The starting design was an antibody Fv directed at a BON domain-containing protein from Rhodococcus, possibly a single domain of it. All structures and outcomes described here were computed by structure prediction, and none was tested experimentally.

Target sequence: MEFESRLPQYVVAHIRRVFAEDPRTSELGVRVSIRGETVHLSGEVSTQHRKHELESIVAEIYPDVQVHNDIHVVSSAEPQPECEDLT

Starting design: VH: EVQLVESGAEVKKPGASVKVSCKASGYTFTKYHMHWVRQAPGQRLEWMGWIYPSIGLTKYSQKFQDRVTITRDTSASTAYMELSSLRSEDTAIYYCARLVSLGRYSSGGYGSSYLDYWGQGTLVTVSS VL: QSALTQPASVSGSPGQSITISCTGTSSDIGNNNRISWFQQHPGKAPKLMLYDVSKRPSGVSSRFSGSKSGNTASLTISGLQAEDEADYYCSSHGGFGDVVFGGGTKLTVL

Predicted structure:
């Protein structure tokens, strides 16, 4: 009850739920926080493509919010081609 | 070609619930947020909430969050707004409206957002 | 819920210009360009006249123009016509999609 009436925490919980449930972004190591009308993403993902997809999901849901994407891309022990740069 | 067609007028008693439908045509229903806005007789427009039909995610106005539920049926291209525990002050015309968002920039960019098409409105009368 | 402030009524004669103001906070208007204007005739749904402060949708007359200065957005209607008589509402979209409406302005064409 109290949690649902606090806009920043409500939005954070919804974004985290979408990240967990969306086939494109089912990442568990990403942190979400809100400051004003800015969504901050941090944590680690395995590819640049995943980093961009997480940002894109936020923008799809909240088209007018700013996104500061501070996610770090951390390669696995098996290198991947660097051809996932999406325009 | 875009049309939003709402369900017919309703008369309800205090304490009841009402569910208004909004059938969309002429565009891809799942790609656009749908807003619900009401207007009591002679009063201002009042925002109630939105749904993003692709994933069913909603956001509600703080005023209505305890009584409003917005849902959708993607196979029918239809959004629904249900308002519970009706009071006489809930007598109003209820509108659905489509959100258009244009021209976004990656990270830190802004685009356009506006309500371009509206349903014809559904009169809900709550008589005590 | 916050609301944007509009004058309750304005009037003008055919051929004249009028301006309707819409005043809010810095977050609703001063630092936010997602400002729309709607025209509403009696018994009809609102019709979008302007968005993003000053942009006109296709089919809206160039007699309708918009501007913003500080925390006040303005709708200007030039060359007033009888059919312009209606209620006019401004709105502001927040970053998470919340919409704040003005109280509405009744325009009378005399």
């Amino acid at each position: 009850m109290e949690f649902e009436s606090r806009l920043p925490q409500y939005v954070v919980a919804h974004i985290r739920r979408v990240f967990a449930e969306d086939p494109r972004t089912s990442e568990l190591g990403v942190r979400v926080s809100i400051r004003g009308e800015t969504v901050h993403l941090s944590g680690e993902v395995s590819t640049q493509h995943r980093k961009h997809e997480l940002e894109s999901i936020v923008a799809e849901i909240y088209p007018d919010v700013q996104v500061h994407n501070d996610i770090h891309v951390v390669s696995s022990a098996e290198p991947q081609p660097e051809c996932e740069d999406l325009t | 070609e875009v049309q939003l067609v709402e369900s017919g007028a309703e008369v309800k008693k205090p304490g009841a619930s009402v569910k208004v439908s909004c059938k969309a045509s002429g565009y891809t229903f799942t790609k656009y947020h749908m807003h619900w806005v009401r207007q009591a007789p002679g009063q201002r427009l009042e925002w109630m909430g939105w749904i993003y039909p692709s994933i069913g995610l909603t956001k509600y106005s703080q005023k209505f969050q305890d009584r409003v539920t917005i849902t959708r049926d993607t196979s029918a291209s239809t959004a629904y707004m249900e308002l519970s525990s009706l009071r006489s002050e809930d007598t109003a015309i209820y509108y659905c409206a489509r959100l258009v968002s244009l021209g976004r920039y990656s990270s830190g960019g802004y685009g356009s957002s506006y309500l371009d098409y509206w349903g014809q409105g559904t009169l809900v009368t709550v008589s005590s | 819920q916050s609301a944007l402030t509009q004058p309750a009524s304005v009037s003008g004669s055919p051929g004249q210009s009028i301006t309707i103001s819409c005043t809010g906070t810095s977050s609703d208007i001063g630092n936010n360009n997602r400002i729309s204007w709607f025209q509403q005739h009696p018994g009809k749904a609102p019709k979008l006249m302007l968005y993003d402060v000053s942009k006109r949708p296709s089919g809206v007359s160039s007699r309708f123009s918009g501007s913003k200065s500080g925390n006040t957005a303005s709708l200007t209607i030039s060359g007033l016509q009888a059919e312009d008589e209606a209620d006019y509402y401004c709105s502001s979209h927040g970053g998470f999609g919340d919409v704040v409406f003005g109280g509405g302005t009744k325009l009378t064409v005399l």

Heavy- and light-chain residues carry the prefixes H: and L: and are numbered sequentially along each chain; target residues have no prefix. CDR-H2 lay against helical surface, with H:Tyr52 hydrogen-bonded to Glu60 and H:Ile55 and H:Leu57 covering His14, Val18 and Ile61. H:His33 of CDR-H1 bonded to the Ile61 backbone. The adjoining loop from Tyr62 to Val65 met H:Trp50 and CDR-H3. L:Arg34 of CDR-L1 formed salt bridges with Glu37 and Asp64, while L:Phe96 of CDR-L3 rested on a largely hydrophobic patch around Val11, Ile34 and Tyr62.

H:L57Y + L:G95K + L:F96Y ranked lower than the starting design. H:Tyr57 reached the Tyr10 backbone, but L:Lys95 lost the glycine's backbone hydrogen bonds to Glu37 and Val65, and L:Tyr96 left Ile34 and Val39 for Leu7 and Pro8. The pose shifted, and the added hydroxyl may have suited the hydrophobic patch poorly.

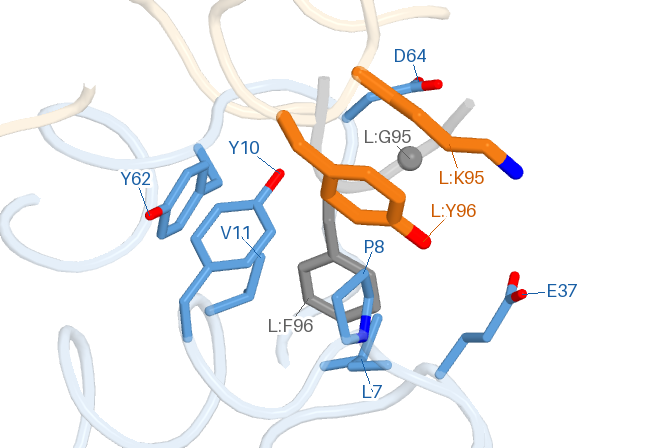
L:F96Y and L:G95K near Leu7, Val11, Glu37, Tyr62 and Asp64, with old side chains gray, new ones orange and target residues blue. In every panel, a dashed line is a polar contact in that particular model; the text follows the consensus of the predictions, so the two can differ.

H:H33N + H:G109S + H:Y110R + H:S113T also underperformed in silico. H:Asn33 kept the bond to Ile61 but lost the ring's contact with Pro63, and H:Thr113 still bonded to Asp64. H:Arg110 gained a salt bridge with Glu37, which apparently did not offset other changes, including the loss of the L:Gly95 backbone bonds.

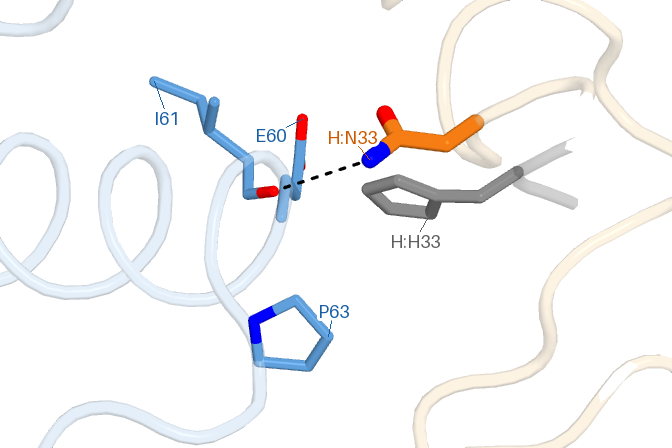
H:H33N beside Glu60, Ile61 and Pro63.

H:Y52F + H:S107R + H:S113D + L:F96Y gave a large predicted loss. The model could not place the binder reliably. H:Phe52 lacked the hydroxyl for bonding to Glu60, and H:Asp113 put a negative charge where serine had bonded to Asp64; either could have contributed.

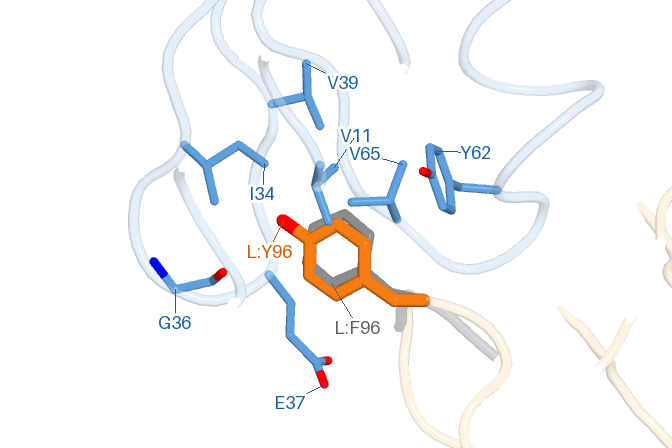
L:F96Y, overlaid on the earlier pose, near Val11, Ile34, Val39, Tyr62 and Val65.

H:S113D + L:G94I ranked far lower. Again no dependable binding mode emerged. Repulsion between H:Asp113 and Asp64 was plausible, although isoleucine may also have strained CDR-L3, where the glycine had only grazed Glu37 and Asp64.

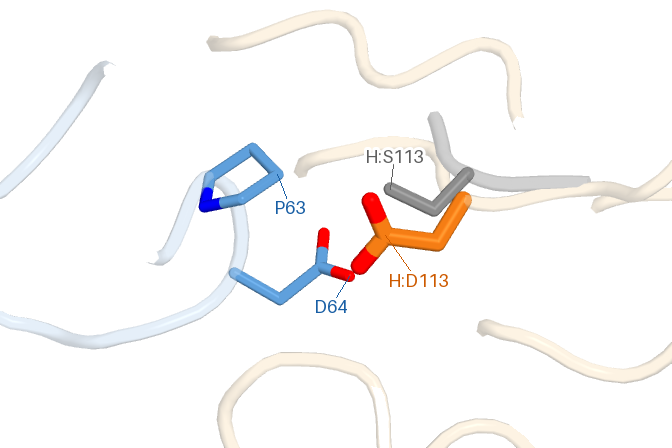
H:S113D, overlaid on the earlier pose, beside Pro63 and Asp64.

H:Y52I + L:G94P was predicted to destabilize the complex strongly. H:Ile52 contacted Ile61 but could not replace the tyrosine's hydrogen bond to Glu60, and L:Pro94 met Arg6. The binder shifted, moving the H:His33 bond to the Glu60 backbone and separating H:Trp50 from Tyr62.

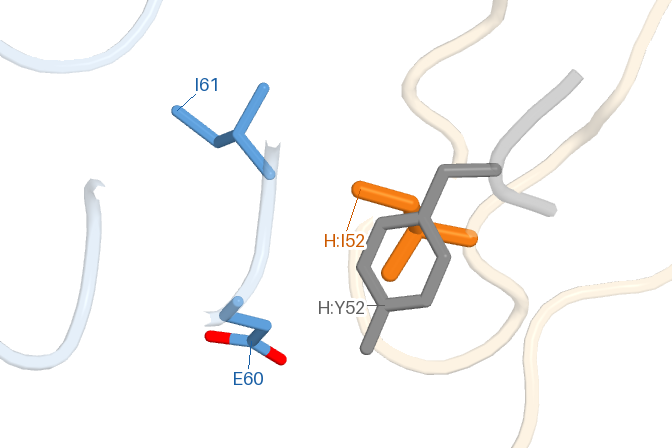
H:Y52I beside Glu60 and Ile61.

For H:Y52N + H:K59D, the predicted loss was large. The binder's position became uncertain. Asparagine was probably too short to reproduce the tyrosine's contacts with Glu60, while aspartate reversed the charge of a residue that had lightly touched the hydrophobic Val11.

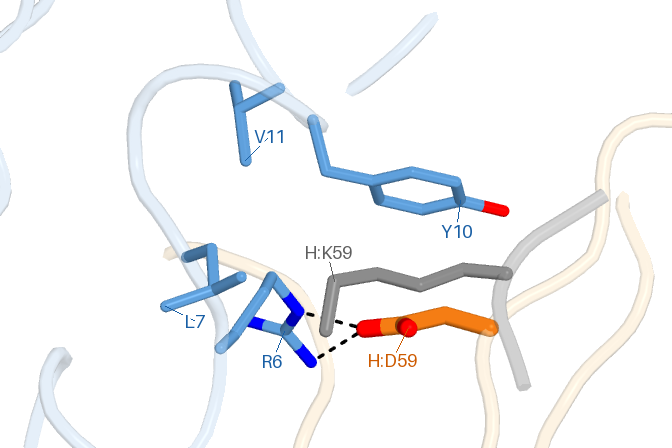
H:K59D near Arg6, Leu7, Tyr10 and Val11.

H:R104T + H:G111L underperformed the starting design in silico. The long arginine had hydrogen-bonded to the Val65 backbone, whereas threonine made no lasting contact. H:Leu111 reached Asp64, but a nonpolar contact with an acidic residue was probably poor compensation.

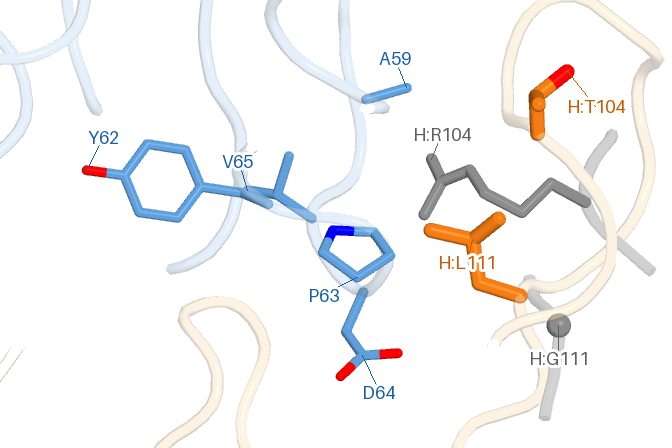
H:R104T and H:G111L near Pro63, Asp64 and Val65.

H:Y110L + L:G95H ranked lower. Position H:110 stayed clear of the target. L:His95 hydrogen-bonded to Glu37, but the bond to Val65 disappeared, as did the L:Arg34 salt bridge with Glu37 and the L:Phe96 contact with Val39. The ring may have crowded its neighbours.

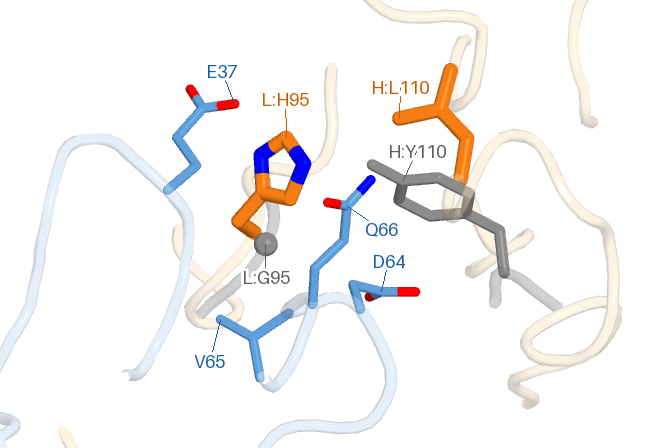
L:G95H and H:Y110L near Glu37, Asp64, Val65 and Gln66.

H:S106T + H:S113G + L:G94L produced a predicted loss. H:Thr106 only brushed Glu55, and L:Leu94 made a backbone bond to Arg6. Glycine at H:113 removed the hydrogen bond to Asp64, and in the shifted pose L:Arg34 also lost its salt bridge there, suggesting that Asp64 needed polar partners.

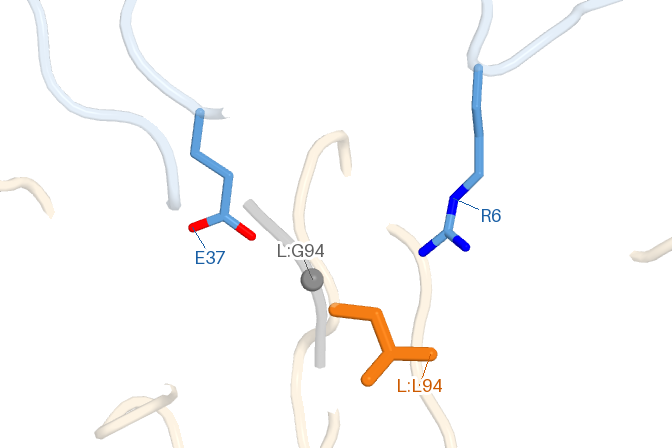
L:G94L near Arg6 and Glu37.

H:W50Y + H:G108L fell far below the starting design in the ranking. Tryptophan had lain against Tyr62, which the smaller tyrosine scarcely reached. H:Leu108 made no persistent contact, so lost aromatic packing was the likelier cause, though an effect on CDR-H3 shape could not be excluded.

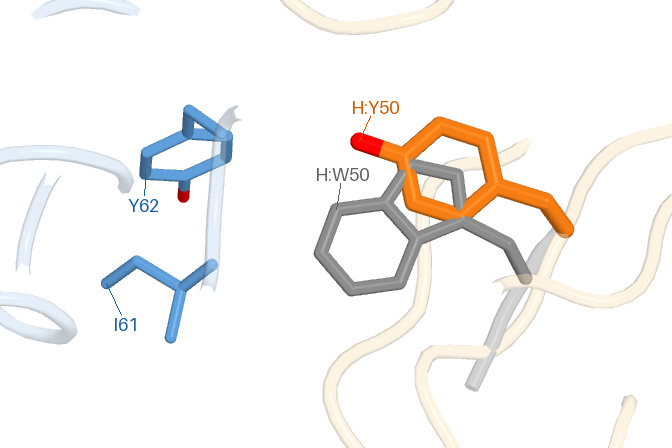
H:W50Y beside Ile61 and Tyr62.

H:I55V + L:G95E was predicted to be strongly destabilizing. No reliable arrangement was obtained. Valine shortened a side chain that had covered Val18 and Ile61, and glutamate brought a negative charge close to Glu37 and Asp64, where repulsion was likely.

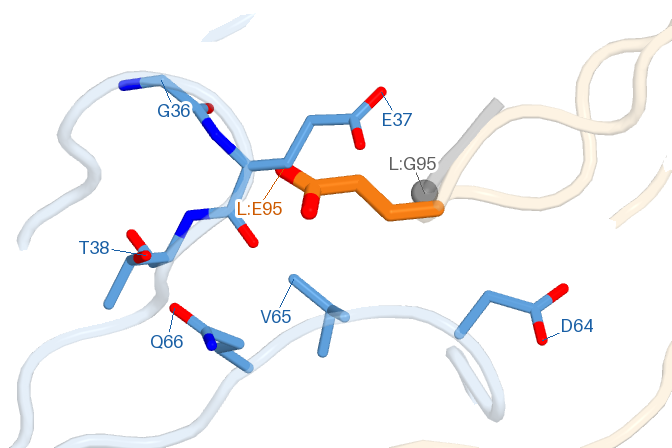
L:G95E, overlaid on the earlier pose, near Glu37, Asp64 and Val65.

H:T58R + H:S101Q + H:G108K underperformed by a wide margin in silico. H:Arg58 lost the backbone hydrogen bond to Tyr10 and only skimmed His14. H:Gln101 kept the contact with Pro63, and H:Lys108 stayed off the target. These modest changes did not fully explain the size of the loss.

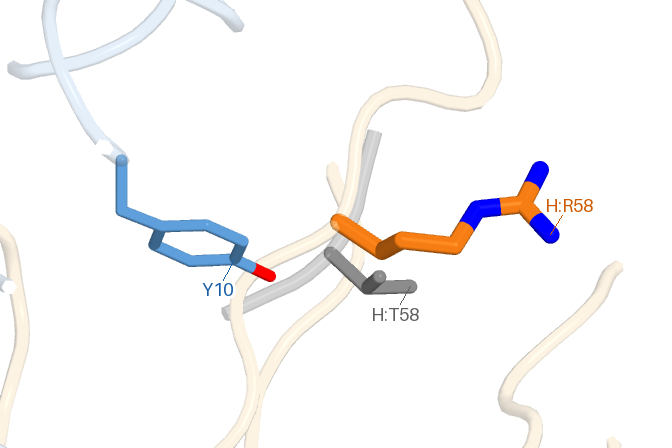
H:T58R beside Tyr10.

H:S54K + H:T58P + H:G109S ranked higher than the starting design. Serine at H:54 had hardly reached Glu60, whereas the longer, positively charged lysine formed a salt bridge with it. H:Pro58 preserved the backbone bond to Tyr10, and H:Ser109 made no stable contact. The salt bridge was the most evident explanation, though it was not tested alone. All three substitutions were carried forward.

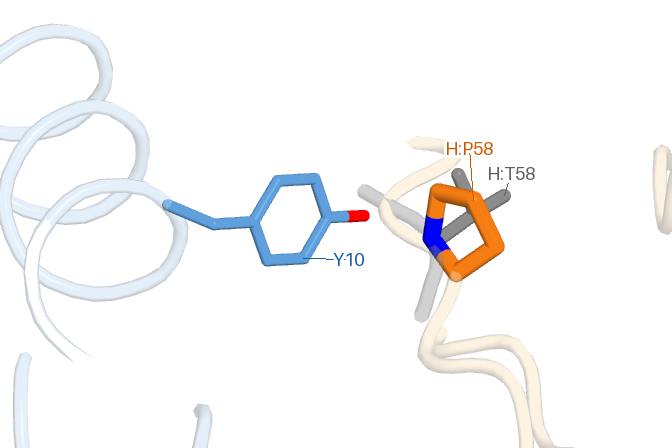
H:T58P beside Tyr10.

Against this new best design, H:H33E + H:P58G + H:R104K + H:S113D gave a large predicted loss. The model settled on no trustworthy pose. Glutamate removed the histidine ring from Ile61 and Pro63, glycine may have loosened CDR-H2, and lysine might not have reproduced the arginine's bond to Val65. Aspartate at H:113 again risked repelling Asp64.

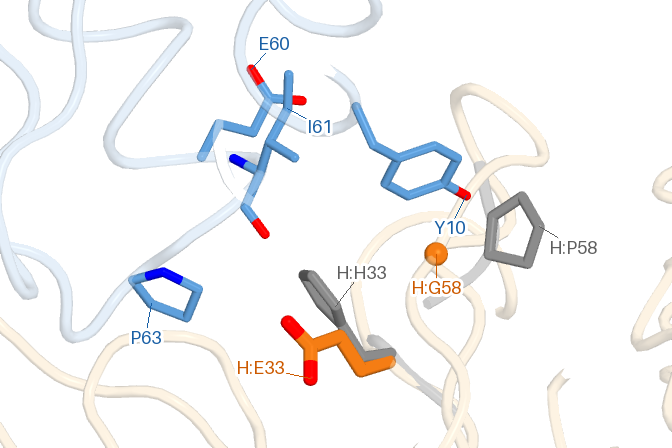
H:H33E and H:P58G, overlaid on the earlier pose, near Tyr10, Glu60, Ile61 and Pro63.

H:K59V + H:G103S + H:Y110R + L:G95T outperformed the best design so far in silico. L:Thr95 gave up the glycine's bond to Val65 but contacted that residue and hydrogen-bonded to Glu37; a compact polar side chain may have fitted where larger ones had not. L:Phe96 traded Val39 and Tyr62 for Leu7. H:Val59 lightly touched His14 and Tyr62, H:Ser103 grazed Pro63, and H:Arg110 this time had no steady partner. All four were retained, with their individual contributions unresolved.

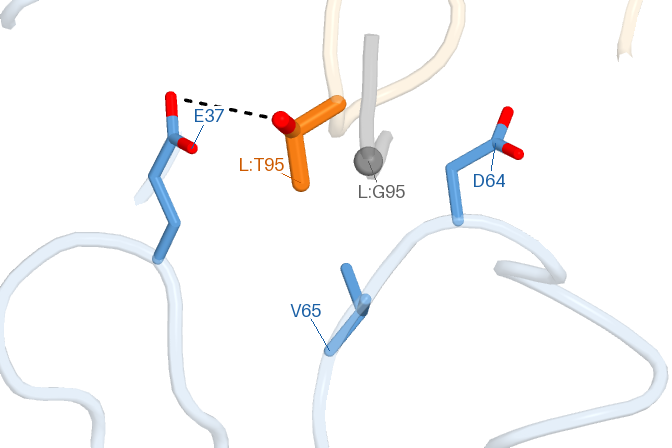
L:G95T beside Glu37, Asp64 and Val65.

H:H33Q + L:H93R ranked below the best design so far. L:Arg93 turned a marginal contact with Asp64 into a salt bridge. H:Gln33 kept the backbone bond to Ile61, but both it and H:Ile55 stopped packing against that residue. As with asparagine earlier, an amide seemed to replace the histidine's hydrogen bond but not its ring.

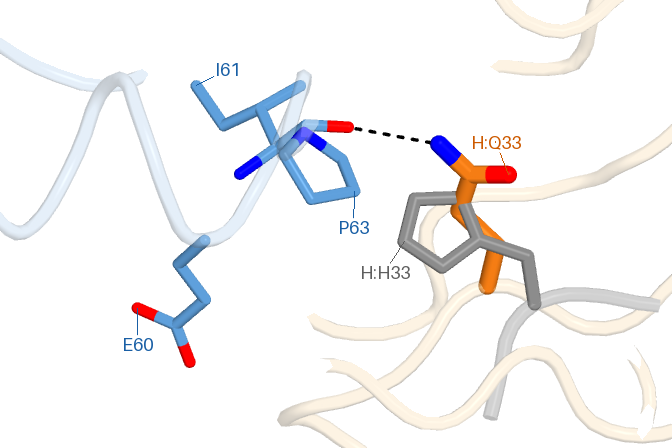
H:H33Q beside Glu60, Ile61 and Pro63.

H:L57H + L:N31D yielded a predicted gain over the best design so far. Leucine had rested against His14 and Arg17; histidine made a backbone hydrogen bond to His14 and lay against Val18 and Glu21. H:Trp50 gained contacts with His14 and Ile61, and H:His33 with Pro63, although L:Phe96 left Glu37. L:Asp31 remained off the target, so closer packing around CDR-H2 was the more likely cause. Both substitutions were kept.

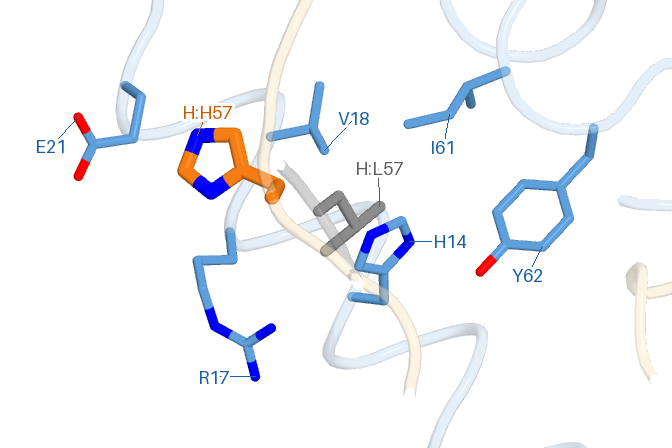
H:L57H near His14, Arg17, Val18, Glu21 and Ile61.

This last design was the best overall and ranked far higher than the start, with a confidently predicted interface. It carried H:S54K + H:L57H + H:T58P + H:K59V + H:G103S + H:G109S + H:Y110R + L:N31D + L:G95T. Unchanged CDR-H3 residues also had new roles: H:Arg104 formed a salt bridge with Glu37, and H:Tyr105 hydrogen-bonded to Glu55.

Final design: VH: EVQLVESGAEVKKPGASVKVSCKASGYTFTKYHMHWVRQAPGQRLEWMGWIYPKIGHPVYSQKFQDRVTITRDTSASTAYMELSSLRSEDTAIYYCARLVSLSRYSSGSRGSSYLDYWGQGTLVTVSS VL: QSALTQPASVSGSPGQSITISCTGTSSDIGDNNRISWFQQHPGKAPKLMLYDVSKRPSGVSSRFSGSKSGNTASLTISGLQAEDEADYYCSSHGTFGDVVFGGGTKLTVL

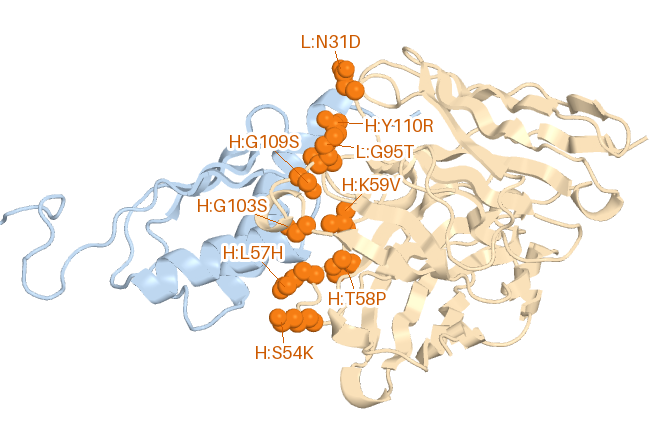
The final complex, with the target pale blue, the binder pale orange and side chains differing from the start shown as orange spheres.

Overall, the predictions favored a binder that covered the target's hydrophobic surface and supplied donors or positive charge to the surrounding acids. The packing came from rings at H:33 and H:50 over Ile61, Tyr62 and Pro63, isoleucine at H:55 and histidine at H:57 against Val18, and phenylalanine at L:96 on the Val11 and Ile34 patch. Glu60 was best served by tyrosine at H:52 with lysine at H:54, Asp64 by serine at H:113 and arginine at L:34, and Glu37 by threonine at L:95 and arginine at H:104.

The predictions disfavored acidic side chains at H:113 or L:95, replacement of H:His33, H:Trp50 or H:Tyr52, loss of the glycine at L:94, and large residues at L:95. An added salt bridge was not sufficient when existing contacts were lost. Because every design combined substitutions, these preferences remained inferences.